# Tuning a minibinder against a bacterial PIN domain-containing protein

The target is a PIN domain-containing protein from bacteria.

Target sequence: MKFYAVIDTNVIVSALLKWNSVPGVVLQAVFNGFVVPVYNDEILNEYRNVLNRPKFGFSSELISETISQIESLGVMENALETVAEAMPDPKDIVFYSIALSHGKTAETHLVTGNVKHFPANPIVVTPRQMLDILCM

Starting minibinder: MTRNQEFARYVRKEARRPEAELDIAEISRQLDALEANGQGLSEDAEAAILDALIAYYYGDLDEFEELLEEAER

Co-folded model of the target and the binder:
Amino acid sequence: MKFYAVIDTNVIVSALLKWNSVPGVVLQAVFNGFVVPVYNDEILNEYRNVLNRPKFGFSSELISETISQIESLGVMENALETVAEAMPDPKDIVFYSIALSHGKTAETHLVTGNVKHFPANPIVVTPRQMLDILCM
Amino acid sequence: MTRNQEFARYVRKEARRPEAELDIAEISRQLDALEANGQGLSEDAEAAILDALIAYYYGDLDEFEELLEEAER
Repeated sequence: MKFYAVIDTNVIVSALLKWNSVPGVVLQAVFNGFVVPVYNDEILNEYRNVLNRPKFGFSSELISETISQIESLGVMENALETVAEAMPDPKDIVFYSIALSHGKTAETHLVTGNVKHFPANPIVVTPRQMLDILCM
Repeated sequence: MTRNQEFARYVRKEARRPEAELDIAEISRQLDALEANGQGLSEDAEAAILDALIAYYYGDLDEFEELLEEAER
């Protein structure tokens, strides 16, 4: 059984800030093939924009390698599920919508440290909860 | 005071310095150094600190403070 996940940008940021951390292990699980990342072009552009912010201090090589691995190991989901719930940050809508859409065909989670920013839905999980699902 | 509380208070103090922004990369390096010396924070406190750093850079200072309080628990 394959597990699919839309990865909130901040989980990737946290992973790269401290590799030996719970979000770091989530990204390692993605790179080792235990979780298939799901994205669309808008999500990938968000990854590029946020990871390149100078305040994080990531090298361009690290950023490009990270995003390239997510792209090569993951799947593109272009269908956007309609989201009726109000959400404070418009950028979160795309992440949630893509996770709902892919969830129609496969078990798909949205992994985020900020679950309160999303509707109450069991597909929305913290990095620790994602690792628990993977038995890690 | 616990290590979790000490570090969260340090981050709060650094964020309040006039004319300076919180240096996220330096704080993450400090977390690595503490862990290497056997003085790492608990898993939950570390996760809260990392999320707080990100909230700070998004300008969400209420979320930043809530996450620091979570780290101190």

All structures and binding outcomes described here come from computation, not from experimental measurement.

## The contact with target Val22 and Arg128

Trial 1 makes E43D in the binder's third helix, and predicted binding is weaker. Glu43 rests against target Val22 and forms a salt bridge with Arg128. Aspartate keeps the charge but is one carbon shorter, so reach may matter, although the variant yields no reliable complex in which to check.

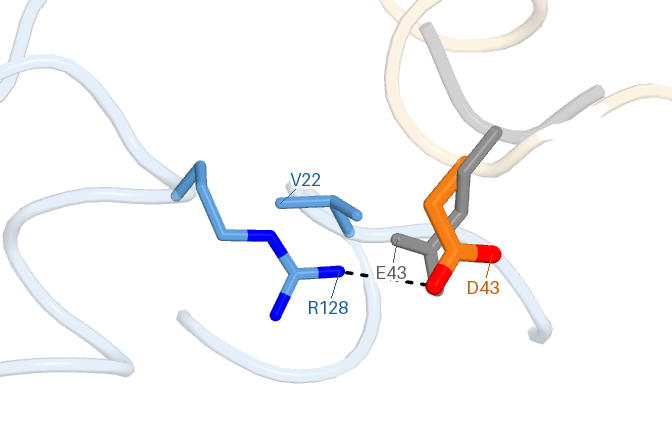
E43D near target Val22 and Arg128, with the old side chain in gray, the new one in orange and target residues in blue. Each close-up shows one of several predicted models, with close polar atoms joined by dashes; the text counts only contacts that most of the models share.

## Around target Lys18

With L50R in trial 2, predicted affinity falls. Binder Leu50, in helix 3, lies against target Ser14 and Lys18. The variant cannot be placed with confidence, but a positive charge beside that lysine is a plausible liability.

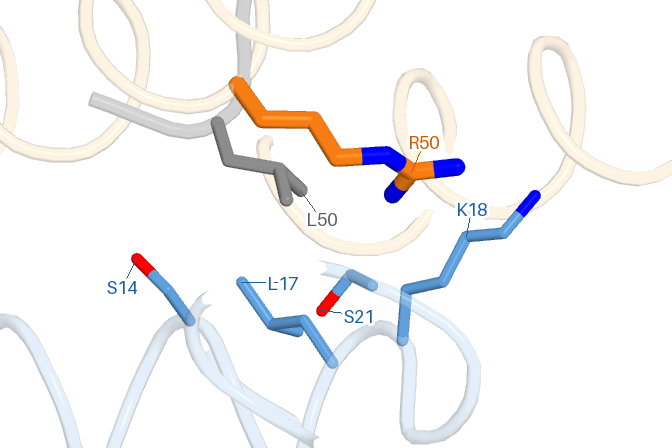
L50R with target Ser14, Leu17, Lys18 and Ser21.

Trial 3, L50W, gives a much poorer predicted binder. Tryptophan is hydrophobic like leucine but far bulkier. Its binding geometry is uncertain, and together the two substitutions suggest a space suited to a compact, uncharged side chain.

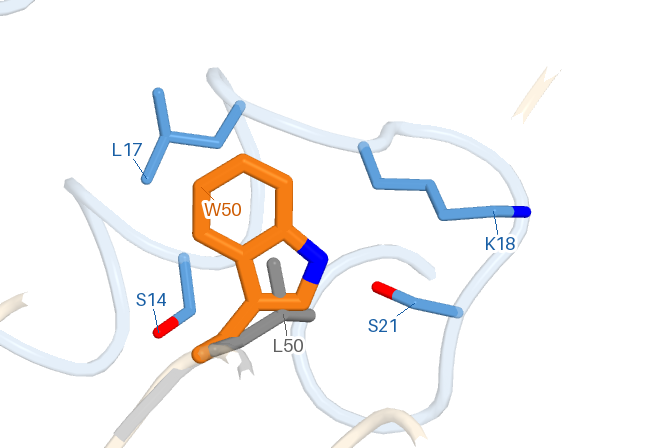
L50W laid onto the earlier design's pose, with target Ser14, Leu17, Lys18 and Ser21.

Trial 4 introduces L31Y in helix 2, and predicted binding is much weaker. Binder Leu31 leans on target Lys18, whose long hydrocarbon stem can serve as a packing surface. A rigid ring may fit there less well, though no dependable pose emerges.

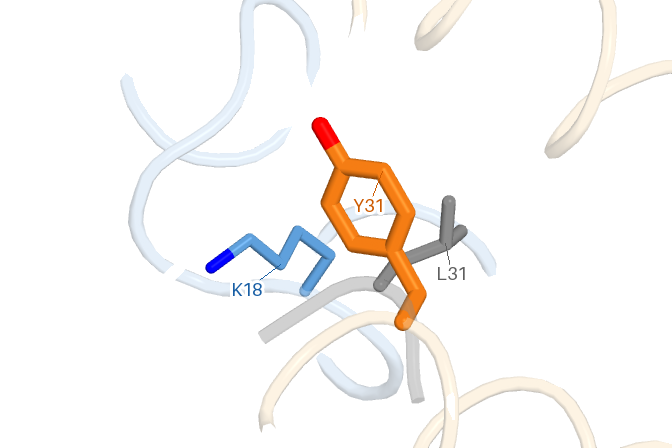
L31Y beside target Lys18.

L31F, in trial 5, is also predicted to be harmful, though less severely. Again the complex is unresolved. Since phenylalanine lacks tyrosine's hydroxyl and still trails leucine, the ring's size or shape is probably part of the problem.

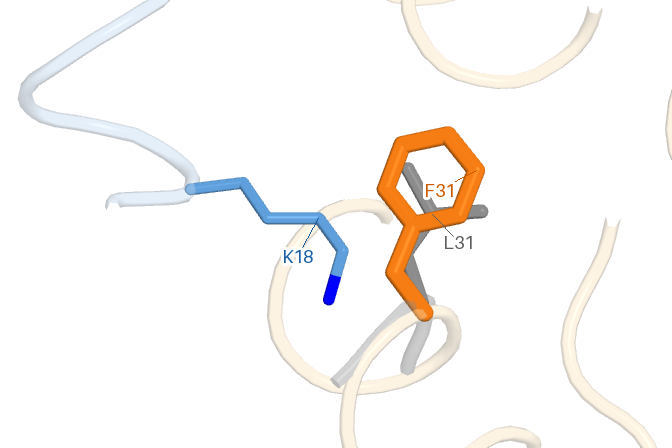
L31F beside target Lys18.

## The loop at target Lys55

In trial 6, E21L lowers predicted affinity. Glu21, in a binder loop, forms a salt bridge with target Lys55 that leucine cannot make. Losing that pairing is the likely cost, but the variant's placement is too uncertain to confirm it.

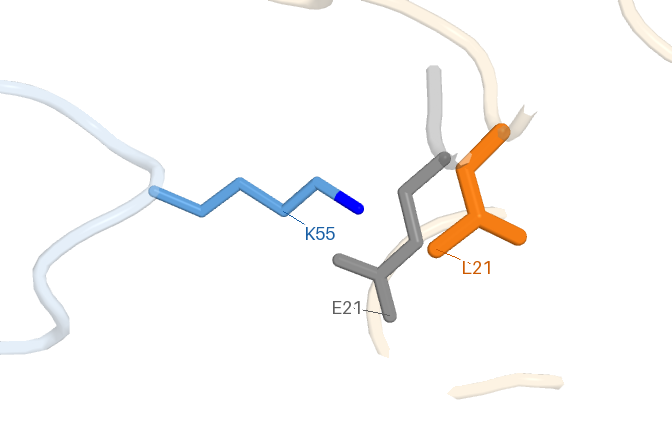
E21L beside target Lys55.

## From target Lys18 to the Phe56 region

Trial 7 tests E46Q in helix 3, and predicted binding is essentially unchanged. Glu46 both packs against target Lys18 and pairs with its charge, whereas glutamine keeps only the packing. Elsewhere, binder Tyr58 gains a hydrogen bond to target Arg53, which may offset the loss. The mutation is not kept.

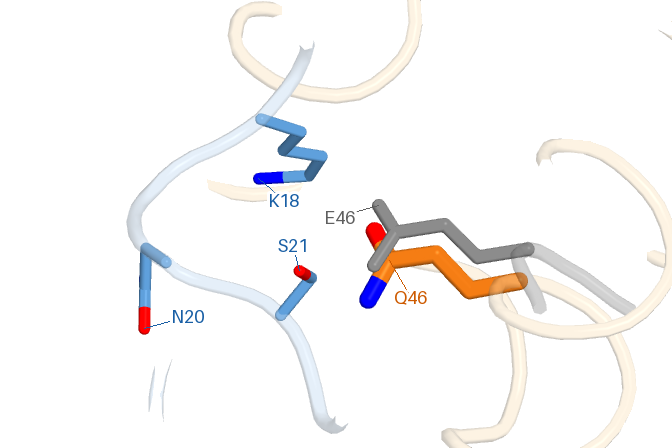
E46Q with target Lys18, Asn20 and Ser21.

Trial 8 makes A25P in helix 2, and predicted affinity rises sharply. Ala25 only grazes target Lys55 and Phe56, and proline adds just a glancing contact with Gly57, too little to explain the gain. Proline restricts the backbone, so it may steady or reposition this part of the helix. The A25P design becomes the running best, and the following trials build on it.

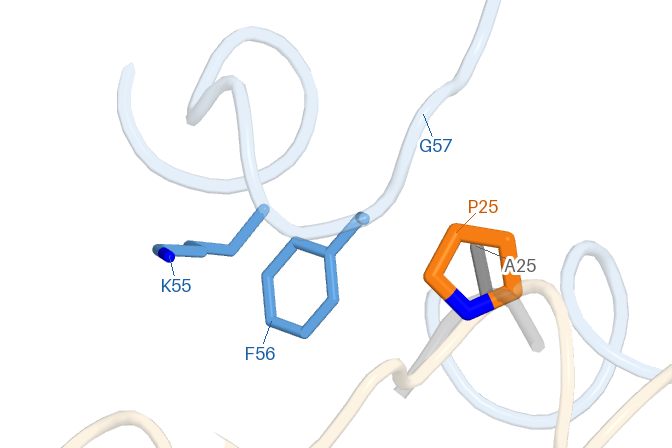
A25P with target Lys55, Phe56 and Gly57.

## Helix 3 at target Arg128 and Lys18

E43I, in trial 9, is expected to be a weaker binder than the running best. Isoleucine gives up the salt bridge from Glu43 to target Arg128 and hardly reaches Val22. As with aspartate, the result suggests that glutamate's length and charge work together.

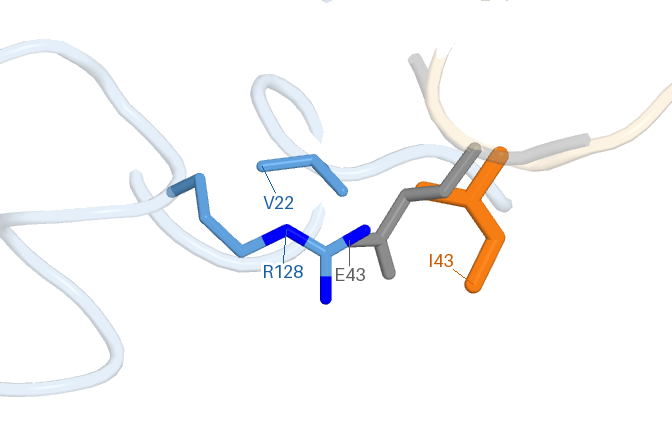
E43I with target Val22 and Arg128.

Trial 10 repeats E46Q, now alongside Pro25, and this time predicted binding is weaker. Glutamine packs against target Lys18 and Ser21 but again forfeits the salt bridge, and no new Tyr58 hydrogen bond appears to compensate. A mutation predicted to be harmless in one design can carry a cost in a close relative.

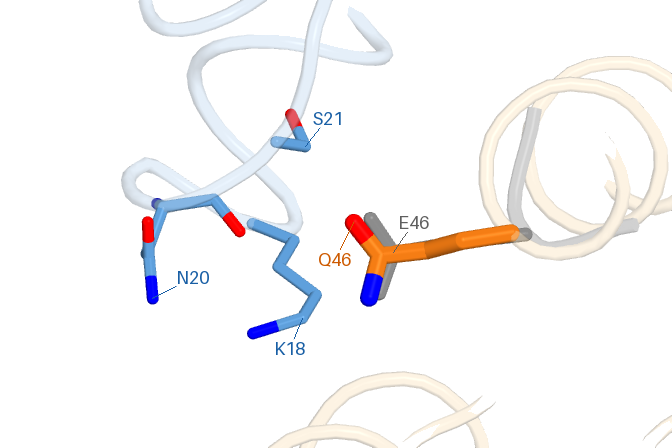
E46Q in the Pro25 design, with target Lys18, Asn20 and Ser21.

## Against target Leu17

Trial 11 brings S28F to helix 2, and predicted affinity falls steeply. The binder's small Ser28 sits against target Leu17. A hydrophobic ring might seem a natural partner for leucine, but there may be no room for one. Without a trustworthy pose, crowding remains an inference.

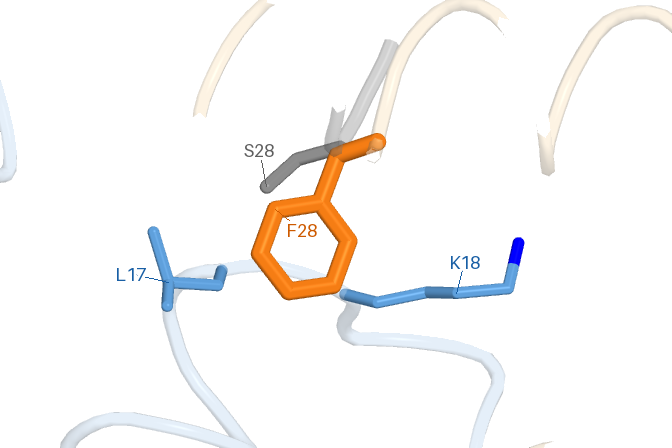
S28F with target Leu17 and Lys18.

## The patches at target Arg53, Asn114 and Arg128

Y57R, in trial 12, makes a far poorer predicted binder. In the running best, Tyr57 of helix 3 lies against target Arg53, Lys55 and Phe56. Arginine keeps all three contacts but brings its positive charge close to Arg53, so repulsion probably outweighs the retained packing.

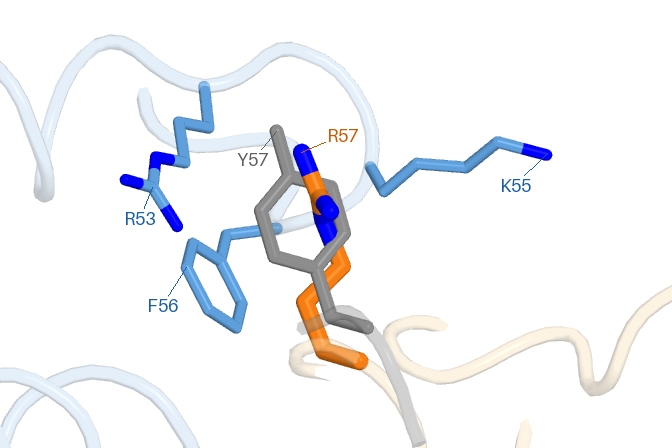
Y57R with target Arg53, Lys55 and Phe56.

With E63K in trial 13, predicted binding is much weaker. Glu63, in helix 4, hydrogen-bonds to target Asn114, which the lysine merely brushes. The charge reversal may add to the cost, since Glu63 pairs with target Lys116 in the starting design.

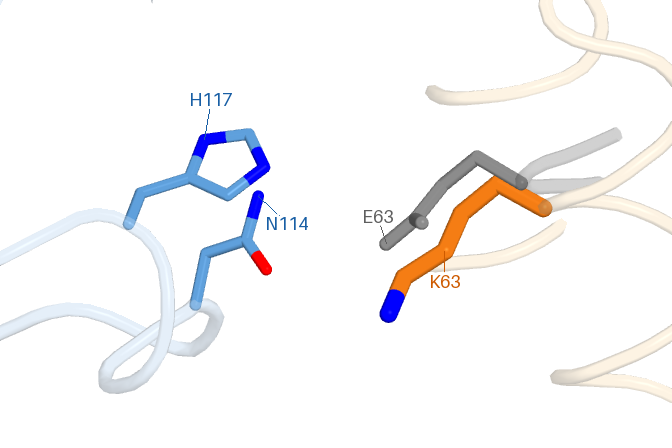
E63K with target Asn114 and His117.

Trial 14, E43R, is predicted to be very harmful. Packing on target Val22 survives, but the salt bridge with Arg128 gives way to two positive charges close together. Binder Tyr58 also loses a hydrogen bond to target Asn10, suggesting that the disturbance spreads along helix 3.

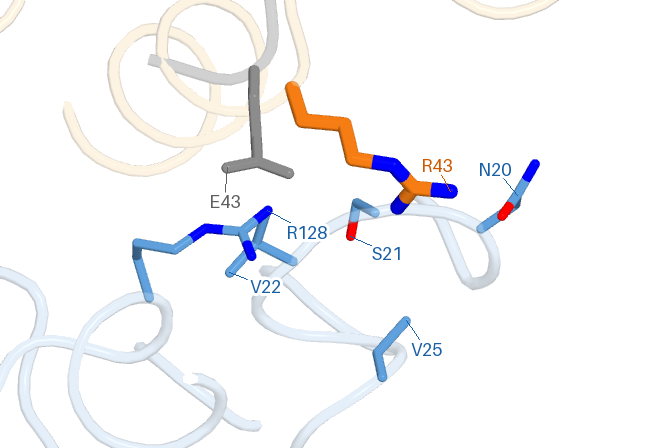
E43R with target Asn20, Ser21, Val22, Val25 and Arg128.

## The surface from target Ser14 to Phe56

In trial 15, I24E causes a large fall in predicted affinity. Ile24, in helix 2, packs against target Leu17 and Phe56. Glutamate leaves both, instead touching Lys55 and forming a salt bridge with it, while binder Leu50 loses contact with target Ser14 and Leu17. The new charge pair appears to be a poor trade for this packing.

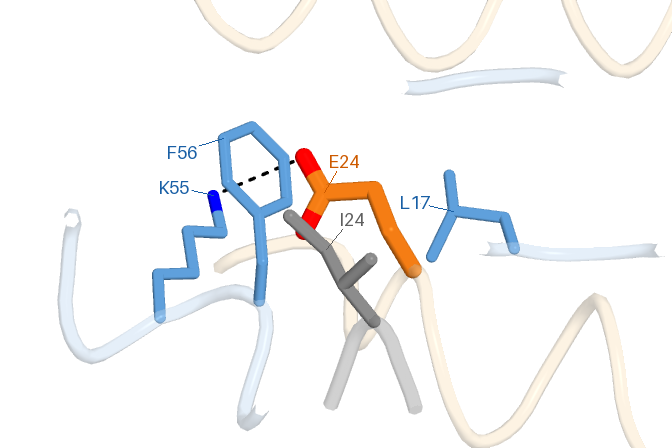
I24E with target Leu17, Lys55 and Phe56.

Trial 16 tries L50K, which is expected to be a much weaker binder. Leu50 contacts target Ser14, Leu17 and Lys18 in the running best, while the lysine variant has no convincing bound arrangement. With charged and bulky replacements all faring worse, leucine probably supplies both the size and the nonpolar character this spot needs.

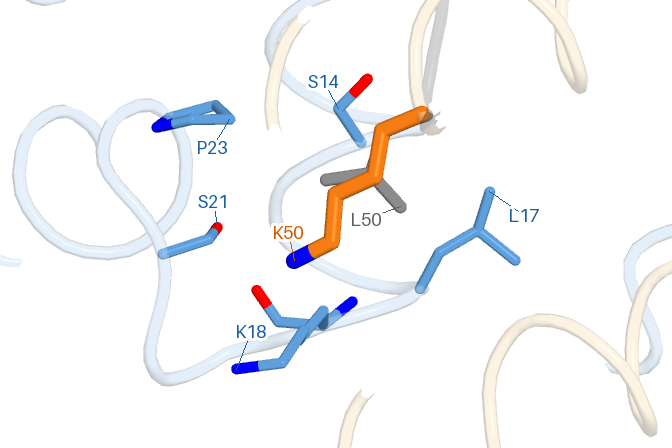
L50K laid onto the earlier design's pose, with target Ser14, Leu17, Lys18, Ser21 and Pro23.

Trial 17 makes Y57E, and predicted binding is stronger. Glutamate retains tyrosine's packing on target Arg53, Lys55 and Phe56, and adds a salt bridge and a backbone hydrogen bond with Arg53. Nearby, binder Ile54 gains contact with target Phe56, and binder Tyr58 now packs against target Asn10 and Val50. The contrast with Y57R suggests that charge matching matters here. The mutation is kept.

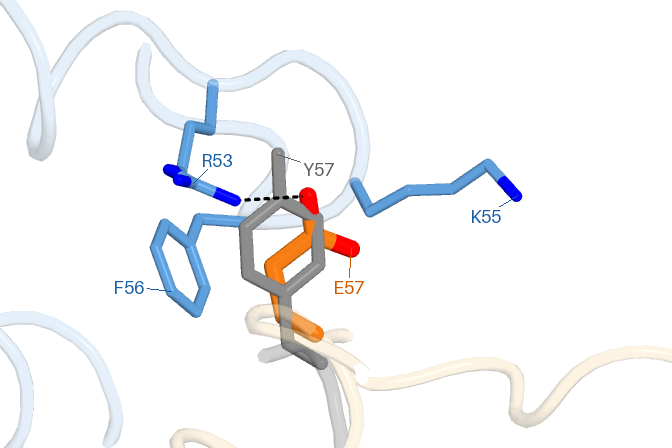
Y57E with target Arg53, Lys55 and Phe56.

## The whole interface

The best design overall is A25P/Y57E, a far better predicted binder than the starting design, with a confidently modelled interface.

Final minibinder: MTRNQEFARYVRKEARRPEAELDIPEISRQLDALEANGQGLSEDAEAAILDALIAYEYGDLDEFEELLEEAER

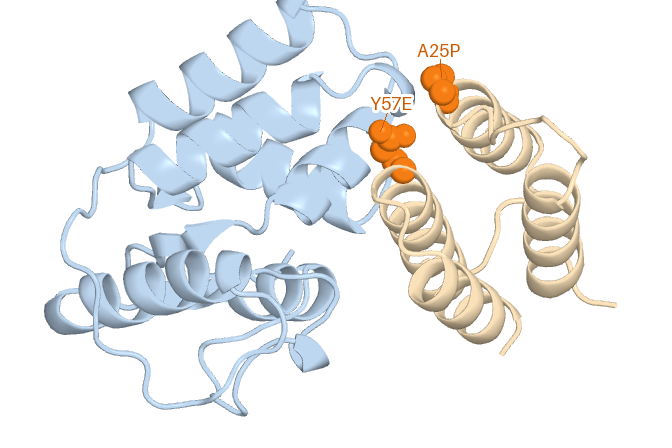
The final complex, with the target in pale blue, the binder in pale orange and the side chains that differ from the start as orange spheres.

The predictions favor a binder with compact hydrophobic packing and glutamates that meet the target's positive charges. Binder Ile24, Leu31 and Leu50 supply aliphatic surfaces for target Ser14, Leu17, Lys18 and Phe56, while a small side chain suits binder position 28. Proline is preferred over alanine at binder position 25, perhaps for its effect on the backbone.

On the polar side, the predictions favor binder Glu21 at target Lys55, Glu43 at Arg128, Glu57 at Arg53 and Glu63 at Asn114. Binder Glu46 pairs with target Lys18 and is preferred over glutamine once Pro25 is present. Binder Asp32 and Glu35 also pair with that lysine, and binder Ile54 and Tyr58 contact the region around target Asn10, although none of these four is tested by mutation.

The predictions argue against aromatic rings at binder positions 28, 31 and 50, positive charges at 43, 50, 57 and 63, and a shorter acid at 43. Glutamate is favored where it adds a salt bridge while preserving packing, as at position 57, and disfavored where it displaces hydrophobic contacts, as at position 24.